# Side-chain preferences at a nanobody interface with RelE

An exposed β-sheet poses a mixed chemical problem: a binder has to cover hydrophobic side chains without stranding the backbone groups and polar residues beside them. The site considered here, on the bacterial addiction module toxin RelE, places leucine, valine and isoleucine among histidines, glutamines and acidic residues.

Target sequence: MQHLLHTSFDKKHKKLSKKLQLKIAERLVLFDQNPFDKILDNHPLHGEFEGYRSINITGDYRAVFLIHQEVAIFTDIGTHSELFGK

Starting nanobody (VHH) sequence: QVQLVESGGGLVQAGGSLRLSCAASGFTSEPILMGWYRQAPGKQRELVAAISSLGGTVYADFVKGRFTISRGNAKNTVYLQMNSLSVEDTAVYYCATLAVDTRTRAPYDYWGQGTQVTVSS

This is the structural model for those sequences.
Amino acid sequence: MQHLLHTSFDKKHKKLSKKLQLKIAERLVLFDQNPFDKILDNHPLHGEFEGYRSINITGDYRAVFLIHQEVAIFTDIGTHSELFGK
Amino acid sequence: QVQLVESGGGLVQAGGSLRLSCAASGFTSEPILMGWYRQAPGKQRELVAAISSLGGTVYADFVKGRFTISRGNAKNTVYLQMNSLSVEDTAVYYCATLAVDTRTRAPYDYWGQGTQVTVSS
């Protein structure tokens, strides 16, 4: 599935370590090849994130996206706590 | 009020070129995505190309390098350069944008009325 990055994702991504940026790039390549690869744990979000989906980057880091008219748009990146915590 | 105005459609011979334009107005902020979709008679509407505010692009497989989406110098204008057209490209071409409601974060889109592209043999 083809993807695009939103500016809100890009702003946070630029602040991450180079090691993490490389991992994100690896996972986005995998997403384009097979968005439902088991390692991605691609699943819908609920509540205030209804209409959005998540994939795993690392054990703790997640990327948040929505699918609109055949395109995936990544809107946020962070740890589980940063994205979904109180 | 958001408005999308397409132009540049028409009749062209196979192998020819057309340039579609879409001018968007009424947005308070730049849309997340602008793109072109097409619908031929008896077919479902399908993605042709899309461009993000960061300049990233996506193309449908059938484009095969023949079409190029670009942003104009005016922020809310996009173009679709269509080269090497064939009869299979005959369709109504729609400009579309994606925005997100700032309060609810819900995605929503706006669509133009469409512009006809007809490719003759």

All structures and binding changes are computational predictions, unconfirmed by measurement. Numbering runs sequentially along each chain and follows no antibody scheme. Residues marked "target" belong to RelE, and all others to the nanobody. Each variant is made from and compared with the current lead, initially the starting sequence.

## CDR2 over target Q2, L4 and V71

The predicted effect of V58->N on binding is negative. In CDR2, V58 rests against target Q2, L4 and V71. Asparagine adds a hydrogen bond to the backbone of target H3 but leaves target V71, while S52 and L54 lose their packing on target L4 and L5, respectively. The new bond apparently does not repay the lost hydrophobic contact.

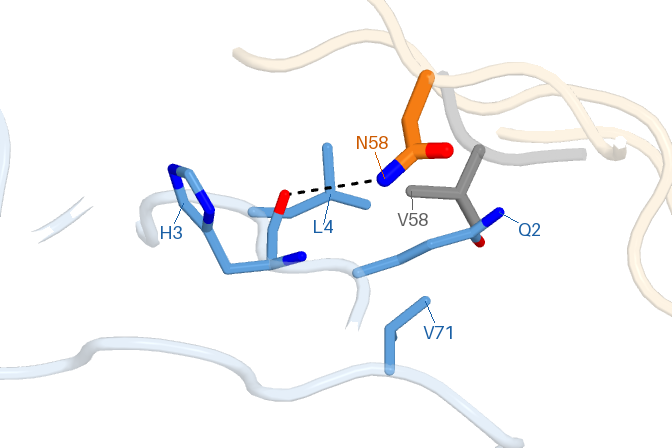
V58->N beside target Q2, H3, L4 and V71, with the old side chain gray, the new one orange and target residues blue. In every panel, a dashed line is a polar contact in that particular model; the text counts only contacts that most of the models share.

Following Y59->H/D109->Y, the nanobody is predicted to bind far more weakly. In the lead, the Y59 backbone hydrogen-bonds to target Q2, and D109 in CDR3 lies against target H68. The variant cannot be placed reliably on RelE, so its contacts offer no explanation.

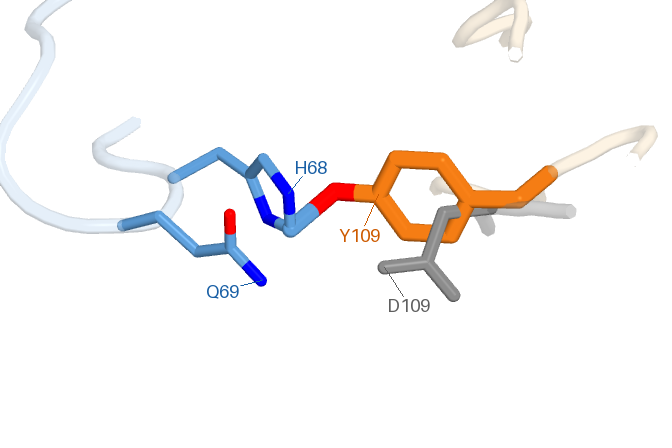
D109->Y near target H68 and Q69.

G56->N/V58->W is likely a large setback. G56 in CDR2 only grazes target L4, which V58 also covers. No dependable complex emerges. Crowding is plausible because both residues grow, but their effects cannot be separated.

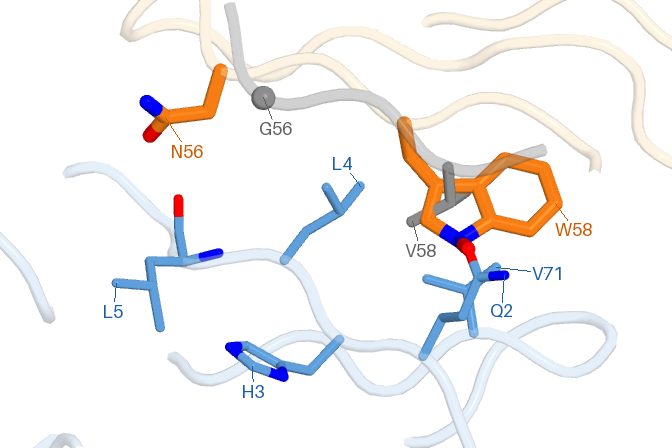
G56->N/V58->W with target Q2, H3, L4, L5 and V71.

Predicted binding under V58->M is essentially preserved. Methionine keeps the contacts with target Q2, L4 and V71. Elsewhere, L98 and P107 gain packing on target Q69 and H68, while L47 and L54 lose it on target V71 and T7. A flexible nonpolar chain seems an adequate substitute, but the lead keeps valine.

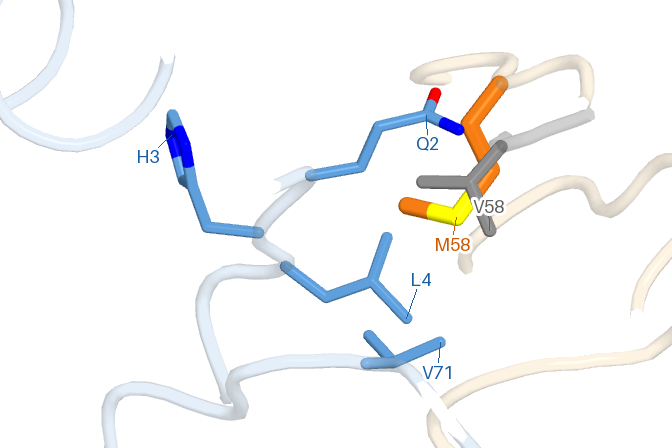
V58->M beside target Q2, H3, L4 and V71.

V58->F/R105->L is expected to make the nanobody a much looser binder than the current lead. It puts a rigid ring at position 58 and replaces the CDR3 residue whose backbone bonds to target Y52. The resulting binding mode is uncertain. As with tryptophan, the ring may fit poorly, although the accompanying mutation could be responsible.

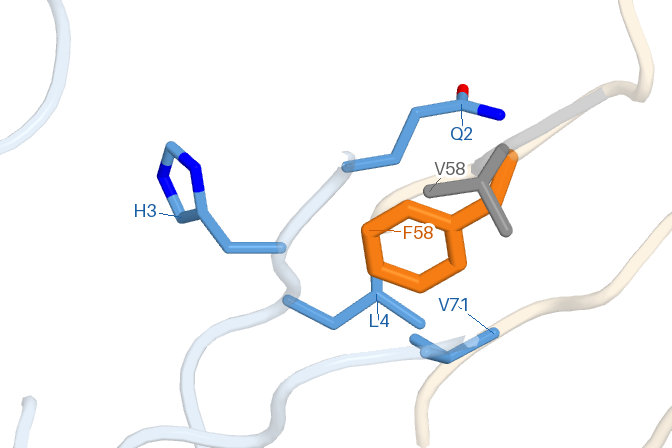
V58->F, laid onto the earlier design's pose, with target Q2, H3, L4 and V71.

## The CDR loops around target H6 and H68

The computed effect of L54->A/D109->E on binding is positive. L54 in CDR2 packs against target L5, T7 and D10, which alanine hardly reaches. Glutamate, a methylene longer than aspartate, stays against target H68 and adds a hydrogen bond to it. L33 also gains contact with target H68, and S52 and S53 bond to the target L5 backbone and target H6, respectively. Longer reach at 109 or less bulk at 54 could explain the gain, and both mutations are carried forward.

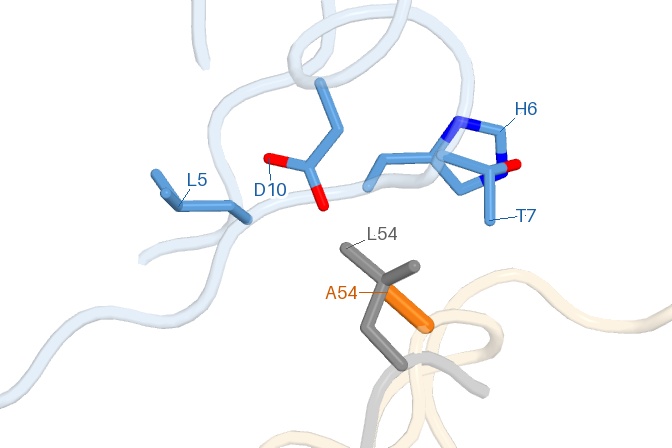
L54->A beside target L5, H6, T7 and D10.

Following P31->I, the nanobody is predicted to bind more strongly. Neither residue at this CDR1 position makes lasting contact with RelE. The new S52 and S53 hydrogen bonds disappear, as does packing of L33 on target I73, so the contacts do not explain the gain. Removing proline may relax the loop. I31 joins the lead.

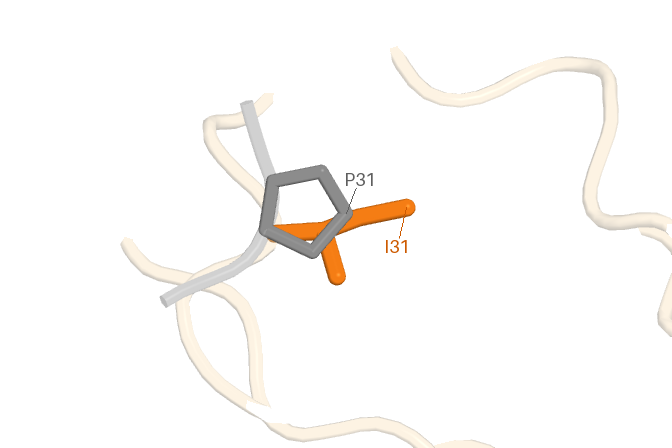
P31->I, with no target residue close enough to be drawn.

I32->V/Y59->L is likely a setback. I32 in CDR1 spans target H6 and I73, whereas the shorter valine reaches only the histidine. Position 59 loses its backbone hydrogen bond to target Q2. Either loss may matter, and the return of the S52 and S53 bonds does not compensate.

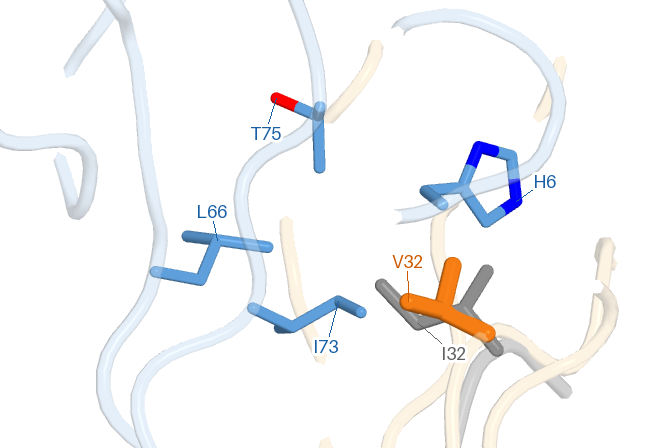
I32->V with target H6, L66, I73 and T75.

Modelled binding under A54->L/E109->D, which restores both starting residues, is impaired. Leucine lies against target L5, H6, T7 and D10, and S52 regains its bond to the target L5 backbone. Aspartate still touches target H68 but no longer hydrogen-bonds to it. The A54/E109 pair is thus favored with either proline or isoleucine at 31, although its members remain untested separately.

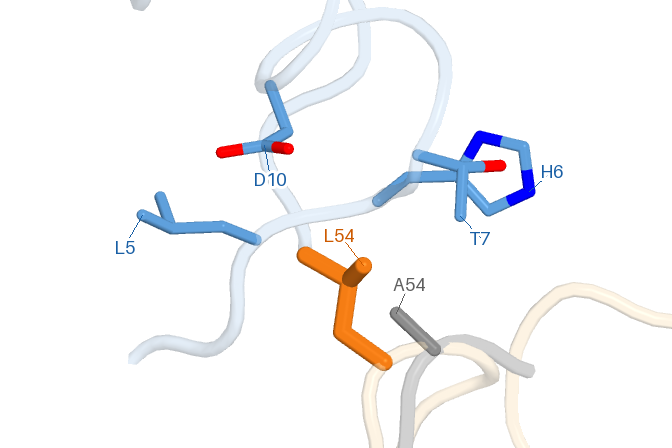
A54->L beside target L5, H6, T7 and D10.

## Glancing contacts in CDR2 and CDR3

G56->R/T104->V is predicted to give a much looser binder than the current lead. G56 and T104 only brush target L4 and E48, respectively, and the variant has no well-defined position on RelE. Arginine may need space, or a backbone shape, that the glycine site cannot supply, but the CDR3 change may also contribute.

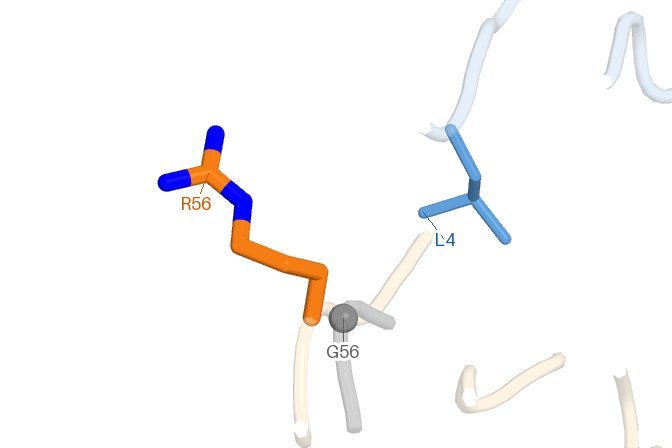
G56->R near target L4.

The predicted effect of A96->Q/V100->M on binding is strongly negative. In CDR3, A96 sits just within reach of target H68, and V100 of target Y52 and L66. The longer side chains yield no trustworthy complex, leaving the cause open. Light contact need not mean that there is room to grow.

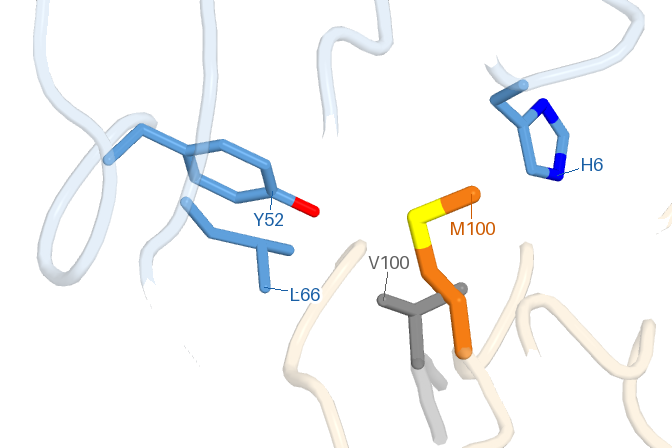
V100->M with target H6, Y52 and L66.

## CDR1 and CDR2 along target L4 to T7 and the adjoining strands

Following S53->D, the nanobody is expected to bind more strongly. Serine at this CDR2 position scarcely meets target H6. Aspartate packs against and hydrogen-bonds to target H6 and T7, and also bonds to the target T7 backbone. Its carboxylate plausibly suits this cluster of imidazole, hydroxyl and amide donors at the start of a helix. E30 gives up its bond to target H6, while S52 bonds to the target L5 backbone, A54 meets target T7 and L33 regains target I73. D53 is carried forward.

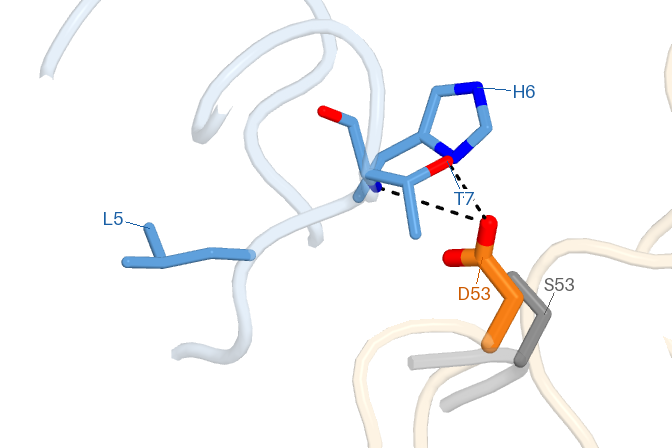
S53->D beside target L5, H6 and T7.

A54->Y/V100->F is likely a major setback. Tyrosine trades alanine's contact with target T7 for packing on target L5 and H6 and a bond to the target L5 backbone. Phenylalanine reaches target H6 and T75, whereas valine skimmed target Y52 and L66. However, I32 leaves target I73, L33 leaves target V71, and framework Y37 loses its bond to the target H68 backbone. One or both rings may displace the nanobody from these established contacts.

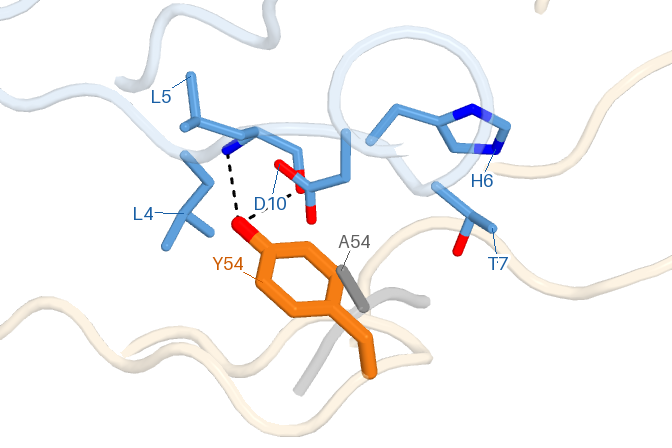
A54->Y with target L4, L5, H6, T7 and D10.

Predicted binding under I32->Y/D53->T is impaired. Tyrosine keeps target H6 but exchanges target I73 for target T75. Threonine, shorter and uncharged, loses aspartate's hydrogen bonds to target H6 and T7. L33, Y37 and A54 also shed contacts. New bonds from E30 to target H6 and from E109 to target Q69 appear insufficient, and either mutation could account for the decline.

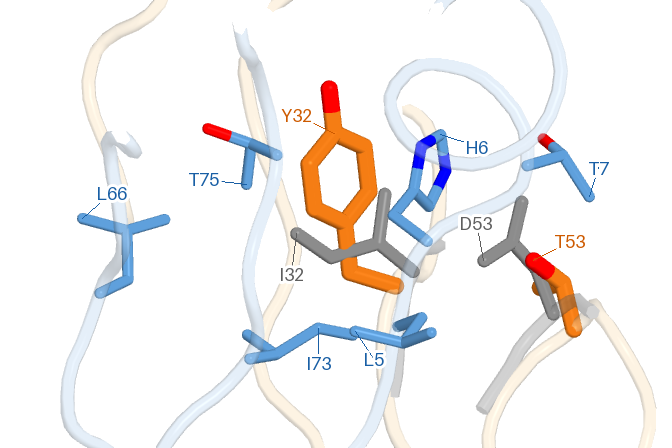
I32->Y/D53->T with target L5, H6, T7, L66, I73 and T75.

I32->L/G56->E is computed to make the nanobody a far looser binder than the current lead. Leucine retains target H6 and I73. Glutamate packs against target L4 and bonds to the target L5 backbone, while S52 loses its own bond there. Y37 also loses the target Q69 backbone, and L33 loses target V71. A side chain at 56 may compete with S52 and shift the interface, though leucine's different branching cannot be excluded as a cause.

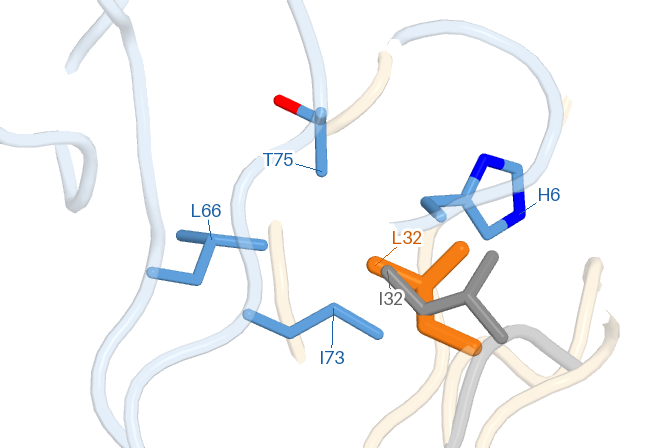
I32->L with target H6, L66, I73 and T75.

The modelled effect of D53->Y on binding is strongly negative. Tyrosine makes only slight contact with target T7, and aspartate's hydrogen-bond network is gone. A54 leaves target T7, while E30 returns to target H6. This single mutation supports the inference that position 53 favors a compact charged acceptor over a bulky ring.

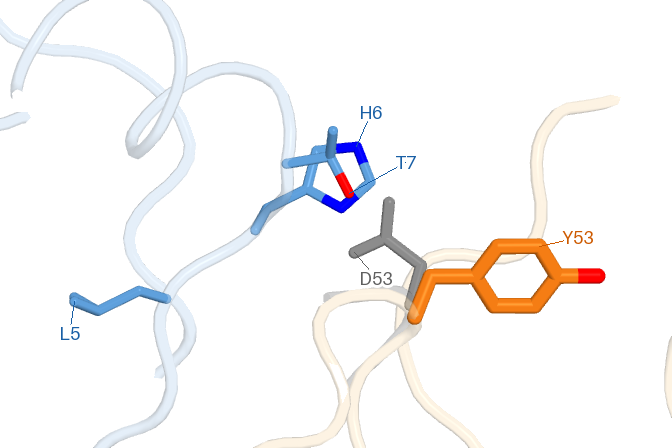
D53->Y beside target L5, H6 and T7.

Following L33->F, the nanobody is predicted to bind much more weakly. L33 in CDR1 lies on target H68, V71 and I73. Phenylalanine keeps these and adds target L4, while Y37 and W111 gain packing on target H68. The contacts do not explain the loss, although the larger, flat ring may fit with strain.

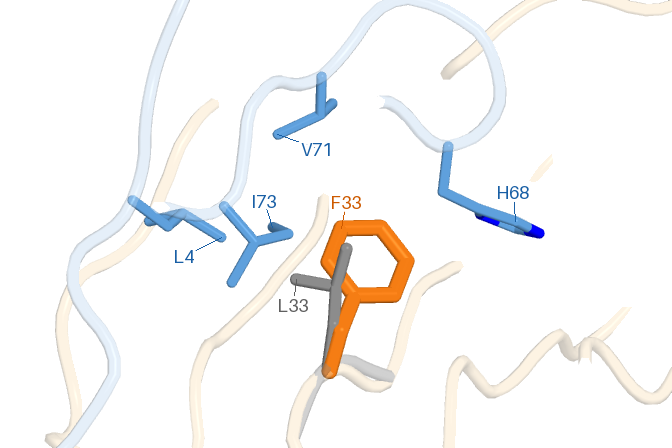
L33->F with target L4, H68, V71 and I73.

## The whole interface

The best design carries P31->I/S53->D/L54->A/D109->E. It is predicted to bind far better than the starting nanobody, with a confidently modelled interface.

Final sequence: QVQLVESGGGLVQAGGSLRLSCAASGFTSEIILMGWYRQAPGKQRELVAAISDAGGTVYADFVKGRFTISRGNAKNTVYLQMNSLSVEDTAVYYCATLAVDTRTRAPYEYWGQGTQVTVSS

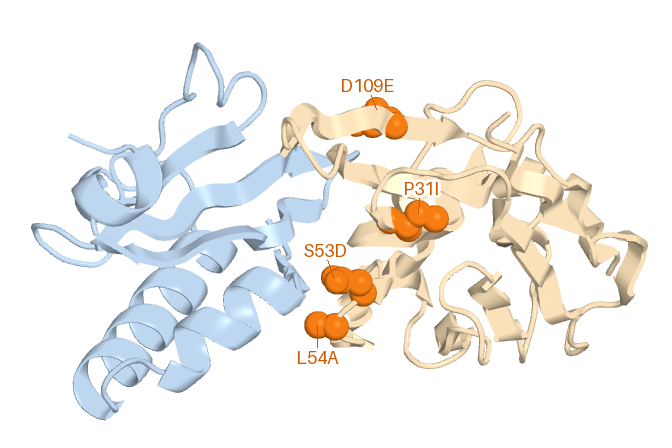
The final complex, with RelE pale blue, the nanobody pale orange and side chains that differ from the start as orange spheres.

The predictions favor moderately sized aliphatic residues over the target's strands: isoleucine at 32, leucine at 33 and valine or methionine at 58, together covering target L4, V71 and I73. Beside this patch they favor carboxylates, most clearly aspartate at 53 facing target H6 and T7. Glutamate at 109, reaching target H68, is favored together with alanine at 54. Isoleucine is preferred to proline at 31 despite lacking steady contact.

The model also draws on framework Y37, L47 and W111 along target H68 to V71, on S52 and Y59 at target L5 and Q2, and on L98 and P107 over target L66. R105 bonds to target Y52 and forms a salt bridge with target D76. None of these nanobody residues is tested alone.

The predictions disfavor phenylalanine at 33, tyrosine at 53 and asparagine at 58. Paired mutations also caution, less directly, against replacing G56, enlarging V100 or placing aromatic rings at 54 or 58. On this surface, extra contacts from a larger side chain are a poor guide to predicted affinity.